User: The target is a DUF4440 domain-containing protein from Rhodobacterales.

Target sequence: MKQVLASLLMLSLPQLSFAQGHTMTPDQQAALDLISGMTAAFQTGDIDTVMNSYENKAAVAFEPGAPTTTTEEQIALFTAWSASKPSFSYPNGHEVITVGDLSLHIAPWVMQAKTPDGELVEQSGLSVAVLRRQQDGSWRMVIDNPHGGRLLAE

Starting binder: MRRRFRYDLWVIKDGKRIPLEIVEIEVDDEDPKVEWIKVTAKDEDGEEYTLYFIAAKGRKPTVVFSKDGVDPYATVTELEED

The two are predicted to dock like this:
Amino acid sequence: MKQVLASLLMLSLPQLSFAQGHTMTPDQQAALDLISGMTAAFQTGDIDTVMNSYENKAAVAFEPGAPTTTTEEQIALFTAWSASKPSFSYPNGHEVITVGDLSLHIAPWVMQAKTPDGELVEQSGLSVAVLRRQQDGSWRMVIDNPHGGRLLAE
Amino acid sequence: MRRRFRYDLWVIKDGKRIPLEIVEIEVDDEDPKVEWIKVTAKDEDGEEYTLYFIAAKGRKPTVVFSKDGVDPYATVTELEED
């Protein structure tokens, strides 16, 4: 649809600040800031910052339904994906649910990237991530599933 | 032996899963860290789709993109040598 293409052309700026209609608690905002910082780092190929957004042995589902907990594999996969020069947007915003030391982040996402042919390509999905509060008060992901909607399509 | 993969591909249209049949696969391995795999596929009505996969060298391809503005889905399975 032509209308879908118009909304995608606005992807050059992150829309991670859309906390629609509600004031987030400091914990909710801190969890969202971790996700936003990780996304920004990934877009620039800063794999060290990406990896620091996760606990050791966090589960990351690069493939739908097949998460990996191996740091070496995660580094390799993030490095490979960053070669596509991804640009993310979150047109419907973010939901963060916090209880105690756990946060759940849910956000539909759209990603544009460039192929070796120079073609602009696009992907979308539903991010479902679990974060845990660290002893220093910061947040890190323990589960990262960007394919949260996969069972709706099967 | 050489690693071989089966690609089970589909897209979602109007809430329905539409399977795709592969027409052509092209590999671009010029980058020292990654291989790009371009897959041309079609649905049963003959409409063509272009899908891209990335593989870190030595690893299974991961589905990443569709050129056609429709979200691609894939399961990539490594095949056993016979």

Reply: All the structures and binding changes here are computed predictions, not experimental observations.

User: In the first round, do the binder swaps Asp28Phe and Arg59Tyr weaken or strengthen the predicted association?

Reply: They strengthen it, and this becomes the working design. Binder Arg59, in a loop, touches only the target's helical Ala76, while tyrosine's broad ring also covers Glu73. On a binder strand, Phe28 rests against target Pro116 and Asp117, where aspartate only grazes the proline. The added packing probably helps, though neither swap is tested alone.

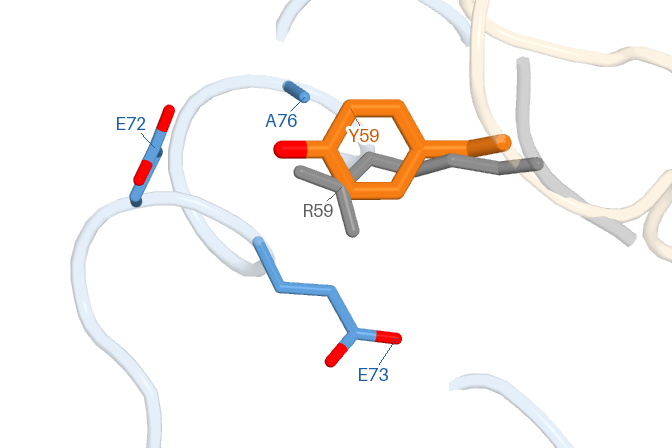
Arg59Tyr near target Glu72, Glu73 and Ala76, with the old side chain gray, the new one orange and target residues blue. Throughout, dashed lines are the polar contacts of just the one model drawn; a bond that most other predictions lack is treated as absent in the text.

User: Do Lys33Gln and Phe65His tighten or loosen the modelled complex?

Reply: Neither, so the working design stays. The binder's strand residue Phe65 lies against target Met111, Thr115, Val121 and Gln123. The smaller, more polar histidine gives up that packing but makes a backbone hydrogen bond with target Glu122, while binder Gln33 settles against target Thr79. Gains and losses may cancel.

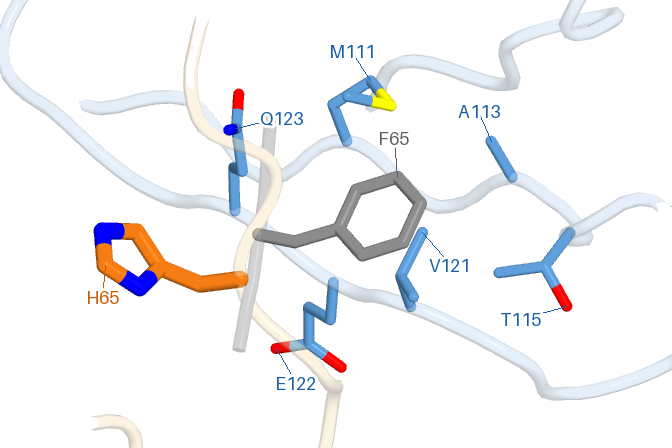
Phe65His beside target Met111, Thr115, Val121, Glu122 and Gln123.

User: Do Lys33Glu, Ala56Pro and Val63Ile push the predicted affinity up or down?

Reply: Up, and all three are carried forward. Binder Pro56 keeps alanine's contact with target Ala76 and adds Leu77. Binder Ile63 packs against target Glu63 and forms a backbone hydrogen bond with it, where valine hardly reaches. Binder Glu33 has no lasting contact, so the fuller nonpolar fit at the other two positions is the likelier cause.

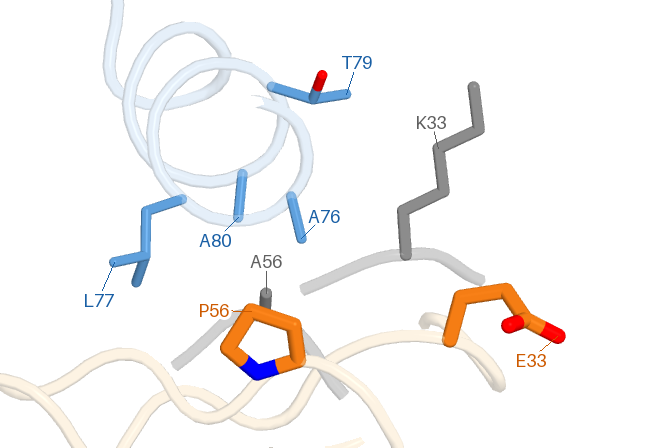
Ala56Pro and Lys33Glu near target Ala76, Leu77, Thr79 and Ala80.

User: Where does a variant with Ile12Arg and Trp36Ile stand against the working design in predicted binding?

Reply: Behind it, so both are dropped. Binder Arg12 keeps isoleucine's contact with target Ala153, hydrogen-bonds to its backbone and reaches Glu154. But binder Trp36 spans target Ser84 and Pro116, and isoleucine reaches only the proline. Losing the large ring may outweigh the arginine's gains.

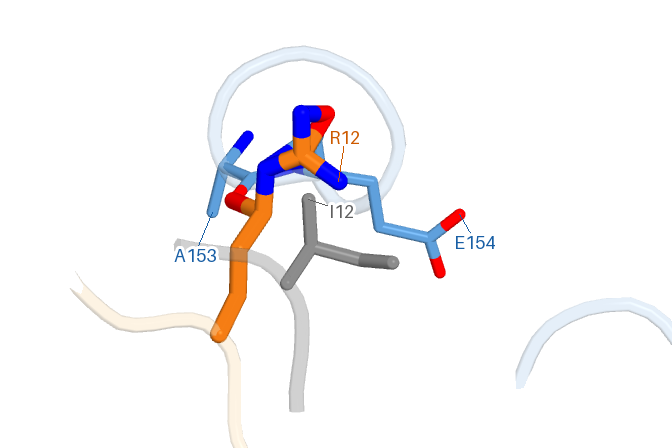
Ile12Arg beside target Ala153 and Glu154.

User: How does predicted binding shift, if at all, with Lys38His, Ser66Leu and Ala74Val?

Reply: Sharply downward, and none is kept. The variant has no reliable placement on the target, so only the old contacts can be read. Binder Lys38 forms salt bridges with target Asp117 and Glu119, which a mostly neutral histidine would struggle to replace. Binder Ser66 has a backbone hydrogen bond to target Gln123, and binder Ala74 grazes target Glu63. Any of the swaps could be responsible.

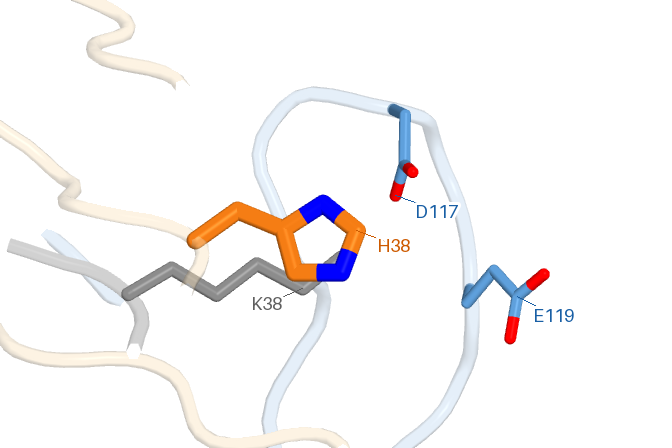
Lys38His with target Asp117 and Glu119.

User: Do Pro61Glu and Phe65Tyr weaken or strengthen the predicted association?

Reply: They weaken it and are set aside. Binder residue 61 barely reaches target Glu63 either way. Binder Tyr65 hydrogen-bonds to target Ser84 but loses phenylalanine's packing against Trp81. The binder also shifts, breaking its Ser66 backbone bond to target Gln123. A hydroxyl may be awkward in this largely nonpolar patch.

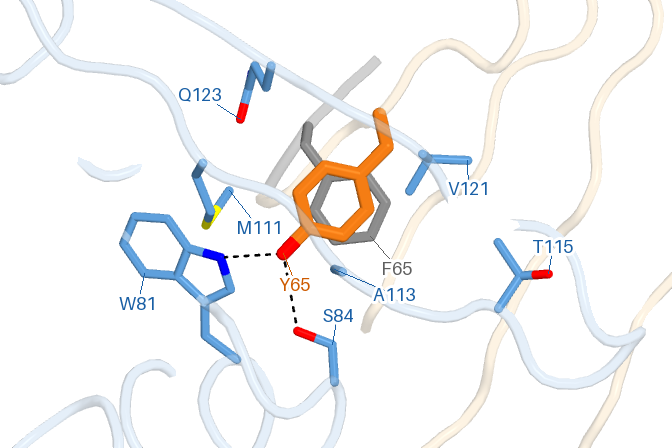
Phe65Tyr among target Trp81, Ser84, Met111, Val121 and Gln123.

User: Do Ile54Phe and Tyr59Gly tighten or loosen the modelled complex?

Reply: They loosen it greatly, so the working design stands. Binder Ile54 fits against Leu77, Ala80 and Trp81 on the target helix, and the bulkier phenylalanine loses Leu77. Glycine has no side chain to replace binder Tyr59 against target Glu73 and Ala76. The binder moves, and its Pro56 leaves target Ala76, suggesting a poorer grip along the helix.

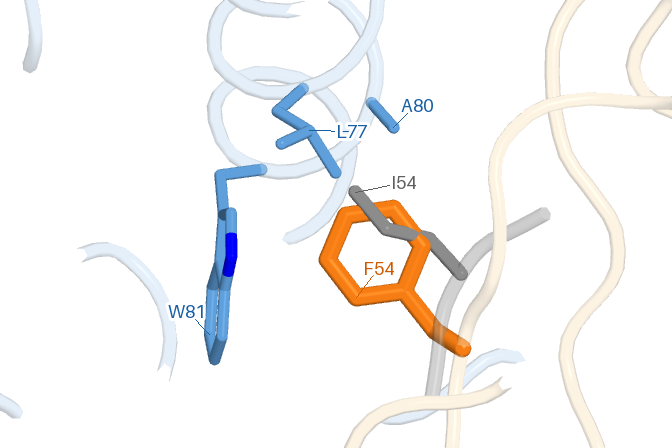
Ile54Phe beside target Leu77, Ala80 and Trp81.

User: Do Tyr59Lys and Ile63Leu push the predicted affinity up or down?

Reply: Down, and neither is retained. Binder Lys59 could in principle pair with target Glu73, yet it finds no stable contact, and the ring's packing disappears. Binder Leu63 loses isoleucine's packing and backbone bond with target Glu63. Shape appears to matter in this loop, beyond charge or hydrophobicity.

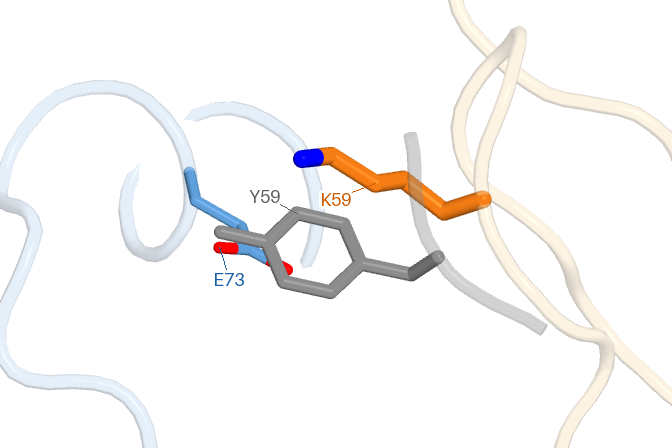
Tyr59Lys near target Glu73, with the old binder laid onto the new pose.

User: Where does a variant with Ile22Val and Phe28Asp stand in predicted binding?

Reply: Ahead, and it becomes the working design. Binder residue 22 has no lasting target contact in either form, and restoring Asp28 gives up packing on target Pro116 and Asp117, so local contacts don't explain the gain. The binder shifts, pairing its Gly15 backbone with target Glu154 and bringing its Trp36 onto target Thr115 and its Tyr52 onto target Val121. Phe28 is evidently dispensable here.

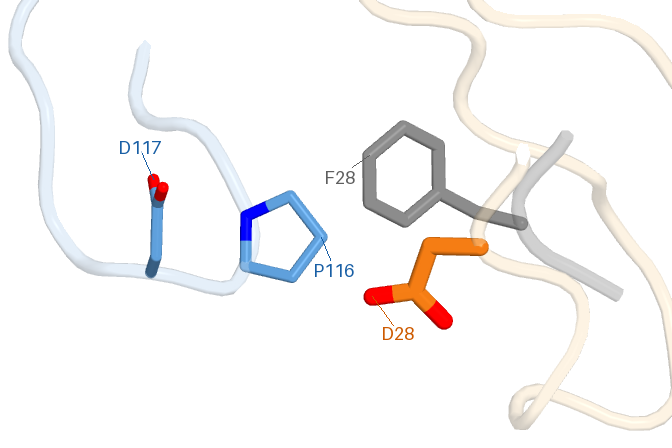
Phe28Asp near target Pro116 and Asp117.

User: How does predicted binding shift with Thr62Ile, Lys67Ser and Pro72Ala?

Reply: Upward, and all three join the working design. Binder Thr62 touches only target Glu63, whereas isoleucine also reaches the hydrophobic Phe62 and Leu77. Binder Ser67 trades a salt bridge with target Glu119 for simple packing. Binder Ala72 gains a backbone hydrogen bond to target Gln123, perhaps because alanine has the amide hydrogen that proline lacks. Next door, binder Asp71 now packs against target Gln123 and Ser124. The credit can't be divided.

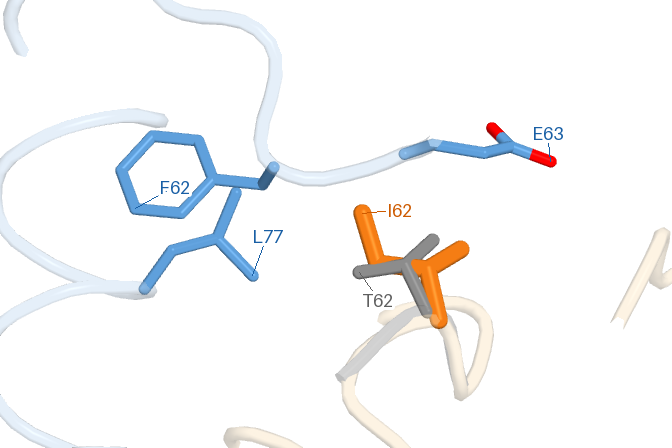
Thr62Ile beside target Phe62, Glu63 and Leu77.

User: Do Tyr52Val and Asp71Thr weaken or strengthen the predicted association?

Reply: They weaken it severely and are discarded. Binder Tyr52 lies across target Thr115 and Val121, which valine seems too short to reach. Binder Thr71 keeps a hydrogen bond to target Ser124 but loses aspartate's bond to that residue's backbone, along with its packing there and on Gln123. Both swaps plausibly loosen the hold on the target's strands.

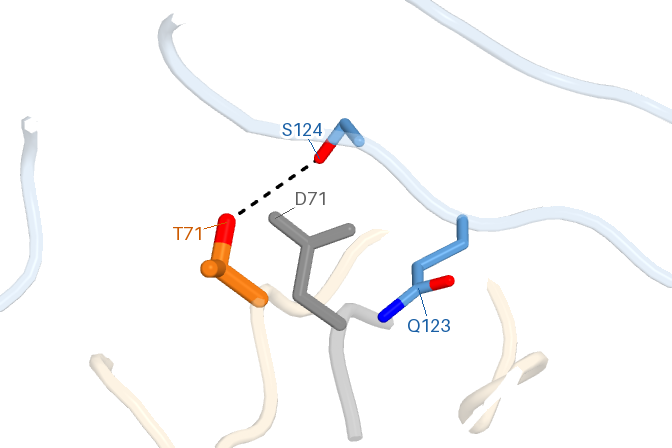
Asp71Thr beside target Gln123 and Ser124.

User: Do Tyr59Phe, Phe65Ser and Ser67Asn tighten or loosen the modelled complex?

Reply: They loosen it a great deal, and none is kept. Binder Phe59 preserves the contacts with target Glu73 and Ala76. Binder Ser65, however, keeps only target Val121, losing Trp81 and Met111, and binder Asn67 lets go of target Glu119. Emptying the hydrophobic site at 65 is the likeliest cost.

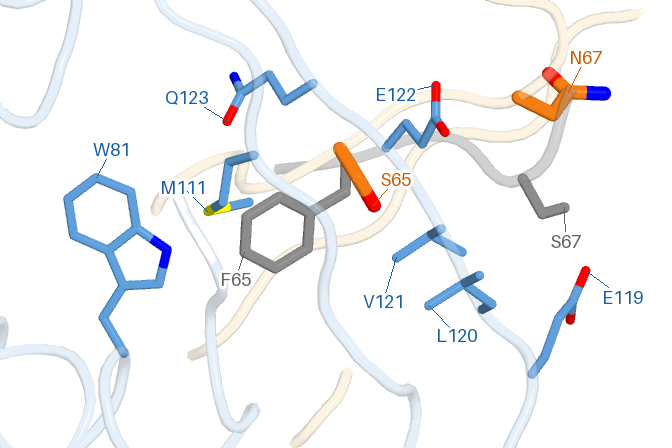
Phe65Ser and Ser67Asn near target Trp81, Met111, Glu119 and Val121.

User: Do Tyr59Phe, Ala72Leu and Ala74Glu push the predicted affinity up or down?

Reply: Far down, so the working design is unchanged. Binder Phe59 again packs like tyrosine, though a cost from the missing hydroxyl can't be excluded. Binder Leu72 loses the backbone bond to target Gln123, and neighbouring Asp71 loses its bond to the backbone of target Ser124. Binder Glu74 only skims target Pro64, bringing negative charge near the acidic Glu63. Crowding or repulsion may unsettle this strand.

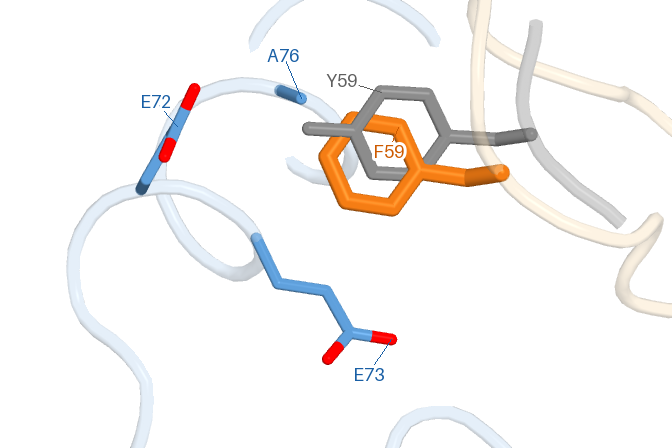
Tyr59Phe near target Glu72, Glu73 and Ala76.

User: Where does a variant with Lys16His and Val76Arg stand in predicted binding?

Reply: Behind the working design, so it is dropped. Both old binder residues barely meet the target. His16 now packs against target Glu154, and Arg76 gains a salt bridge and a backbone hydrogen bond with target Glu63. But binder Lys60 loses its own bridge to that glutamate, so one pairing may merely displace another. The contacts don't fully explain the decline.

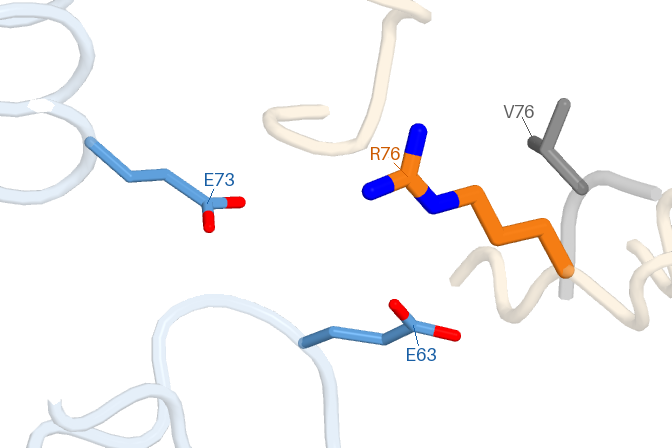
Val76Arg near target Glu63 and Glu73.

User: How does predicted binding shift with Pro56Leu, Lys60Asn and Ser67Leu?

Reply: Steeply downward, and none is carried forward. No trustworthy bound arrangement emerges. In the working design, binder Pro56 nestles against target Ala76, Leu77 and Ala80, binder Lys60 pairs with target Glu63, and binder Ser67 touches target Glu119. Leucine might crowd the helix, and asparagine cannot form a salt bridge, but the cause is uncertain.

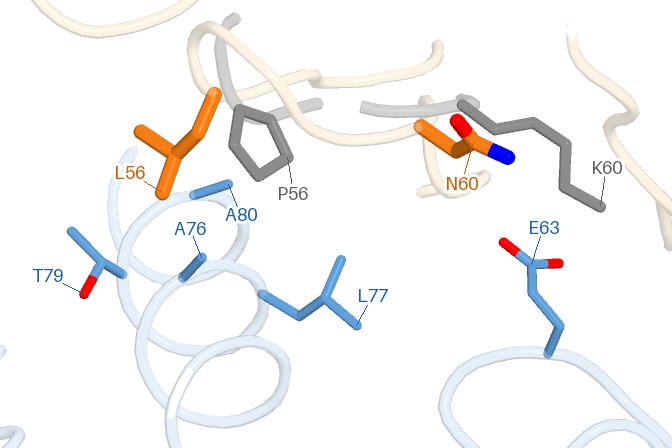
Pro56Leu and Lys60Asn with target Glu63, Ala76, Leu77 and Ala80.

User: Do Arg17Gln, Val34Arg and Asp71Thr weaken or strengthen the predicted association?

Reply: They weaken it greatly and are left out. Binder Gln17 removes a like-charge encounter with target Arg150, moves its hydrogen bond from that residue's backbone to Ala153's, and stays paired with Glu154. Binder Arg34 keeps valine's contact with target Ala80 and adds Ala83. Those changes look harmless, but binder Thr71 again loses packing and the bond to target Ser124's backbone. That repeat casts suspicion on Asp71Thr without isolating it.

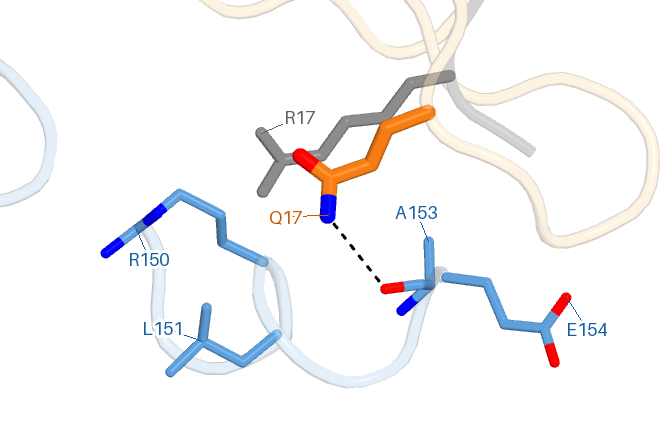
Arg17Gln near target Arg150, Ala153 and Glu154.

User: Do Val64Thr and Phe65Val tighten or loosen the modelled complex?

Reply: They loosen it considerably, and the working design stays. Binder Thr64 picks up target Trp81, where valine only brushes Gln123. Binder Val65 touches target Val121 and Gln123 but loses Trp81 and Met111, and binder Asp71 loses part of its hold. Hydrophobicity at 65 seems insufficient without a ring's reach, though the level result with histidine shows that lost packing can sometimes be offset.

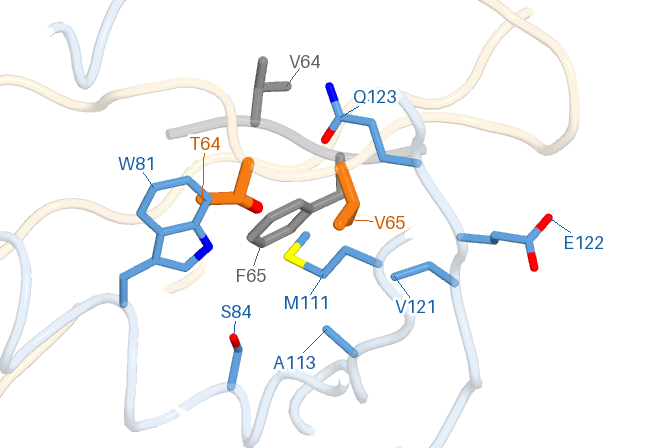
Phe65Val and Val64Thr near target Trp81, Met111, Val121 and Gln123.

User: Do Lys60Tyr, Ile63Thr and Asp71Leu push the predicted affinity up or down?

Reply: Far down, and none is kept. Binder Tyr60 forfeits the salt bridge with target Glu63 and only grazes Glu73. Binder Thr63 makes a backbone bond to target Glu63 but loses isoleucine's packing on Leu77 and Trp81. Binder Leu71 cannot make aspartate's hydrogen bonds to target Ser124, and the bond from binder Ala72 to target Gln123 goes too. All three swaps probably contribute.

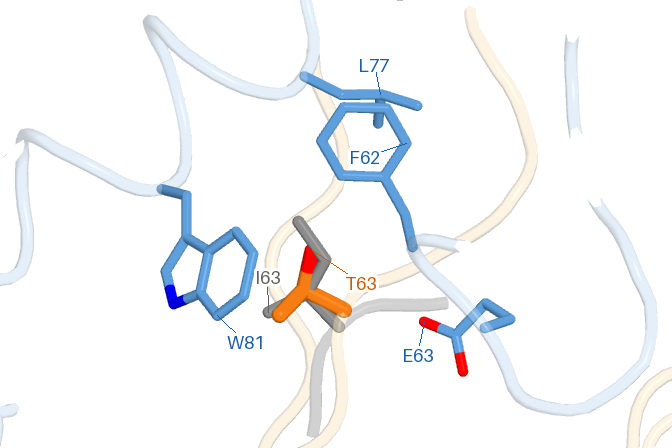
Ile63Thr near target Phe62, Glu63, Leu77 and Trp81.

User: Which design comes out best, and what does this target want from a binder?

Reply: The working design from round ten, which is predicted to bind far better than the start and has a confidently modelled interface. It carries Ile22Val, Lys33Glu, Ala56Pro, Arg59Tyr, Thr62Ile, Val63Ile, Lys67Ser and Pro72Ala.

Final binder: MRRRFRYDLWVIKDGKRIPLEVVEIEVDDEDPEVEWIKVTAKDEDGEEYTLYFIAPKGYKPIIVFSSDGVDAYATVTELEED

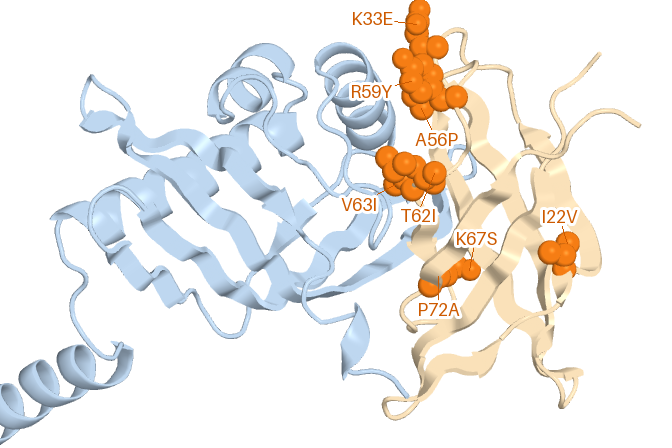
The whole final complex, with the target pale blue, the binder pale orange and side chains that differ from the start as orange spheres.

The predictions favor close nonpolar packing along the target helix from Glu73 to Trp81, supplied by the binder's compact Pro56, branched Ile54, Ile62 and Ile63, and aromatic Tyr59. They also favor large binder rings: Phe65 against target Trp81, Met111 and Val121, Tyr52 over target Thr115 and Val121, and Trp36 across target Ser84, Thr115 and Pro116.

Around that core, they favor binder Lys60 pairing with target Glu63, binder Asp71 hydrogen-bonding to target Ser124, and a small binder Ala72 whose backbone meets target Gln123. Other backbone bonds join binder Ser66 to target Glu122, and binder Gly15 and Arg17 to target Glu154.

Because swaps always come in groups, each preference is an inference. The predictions argue against replacing those rings with small side chains, adding bulk at binder positions 54, 56 or 72, and giving up Asp71 or Lys60. Nor do they reliably reward a new hydrogen bond or salt bridge that comes at the expense of an existing contact.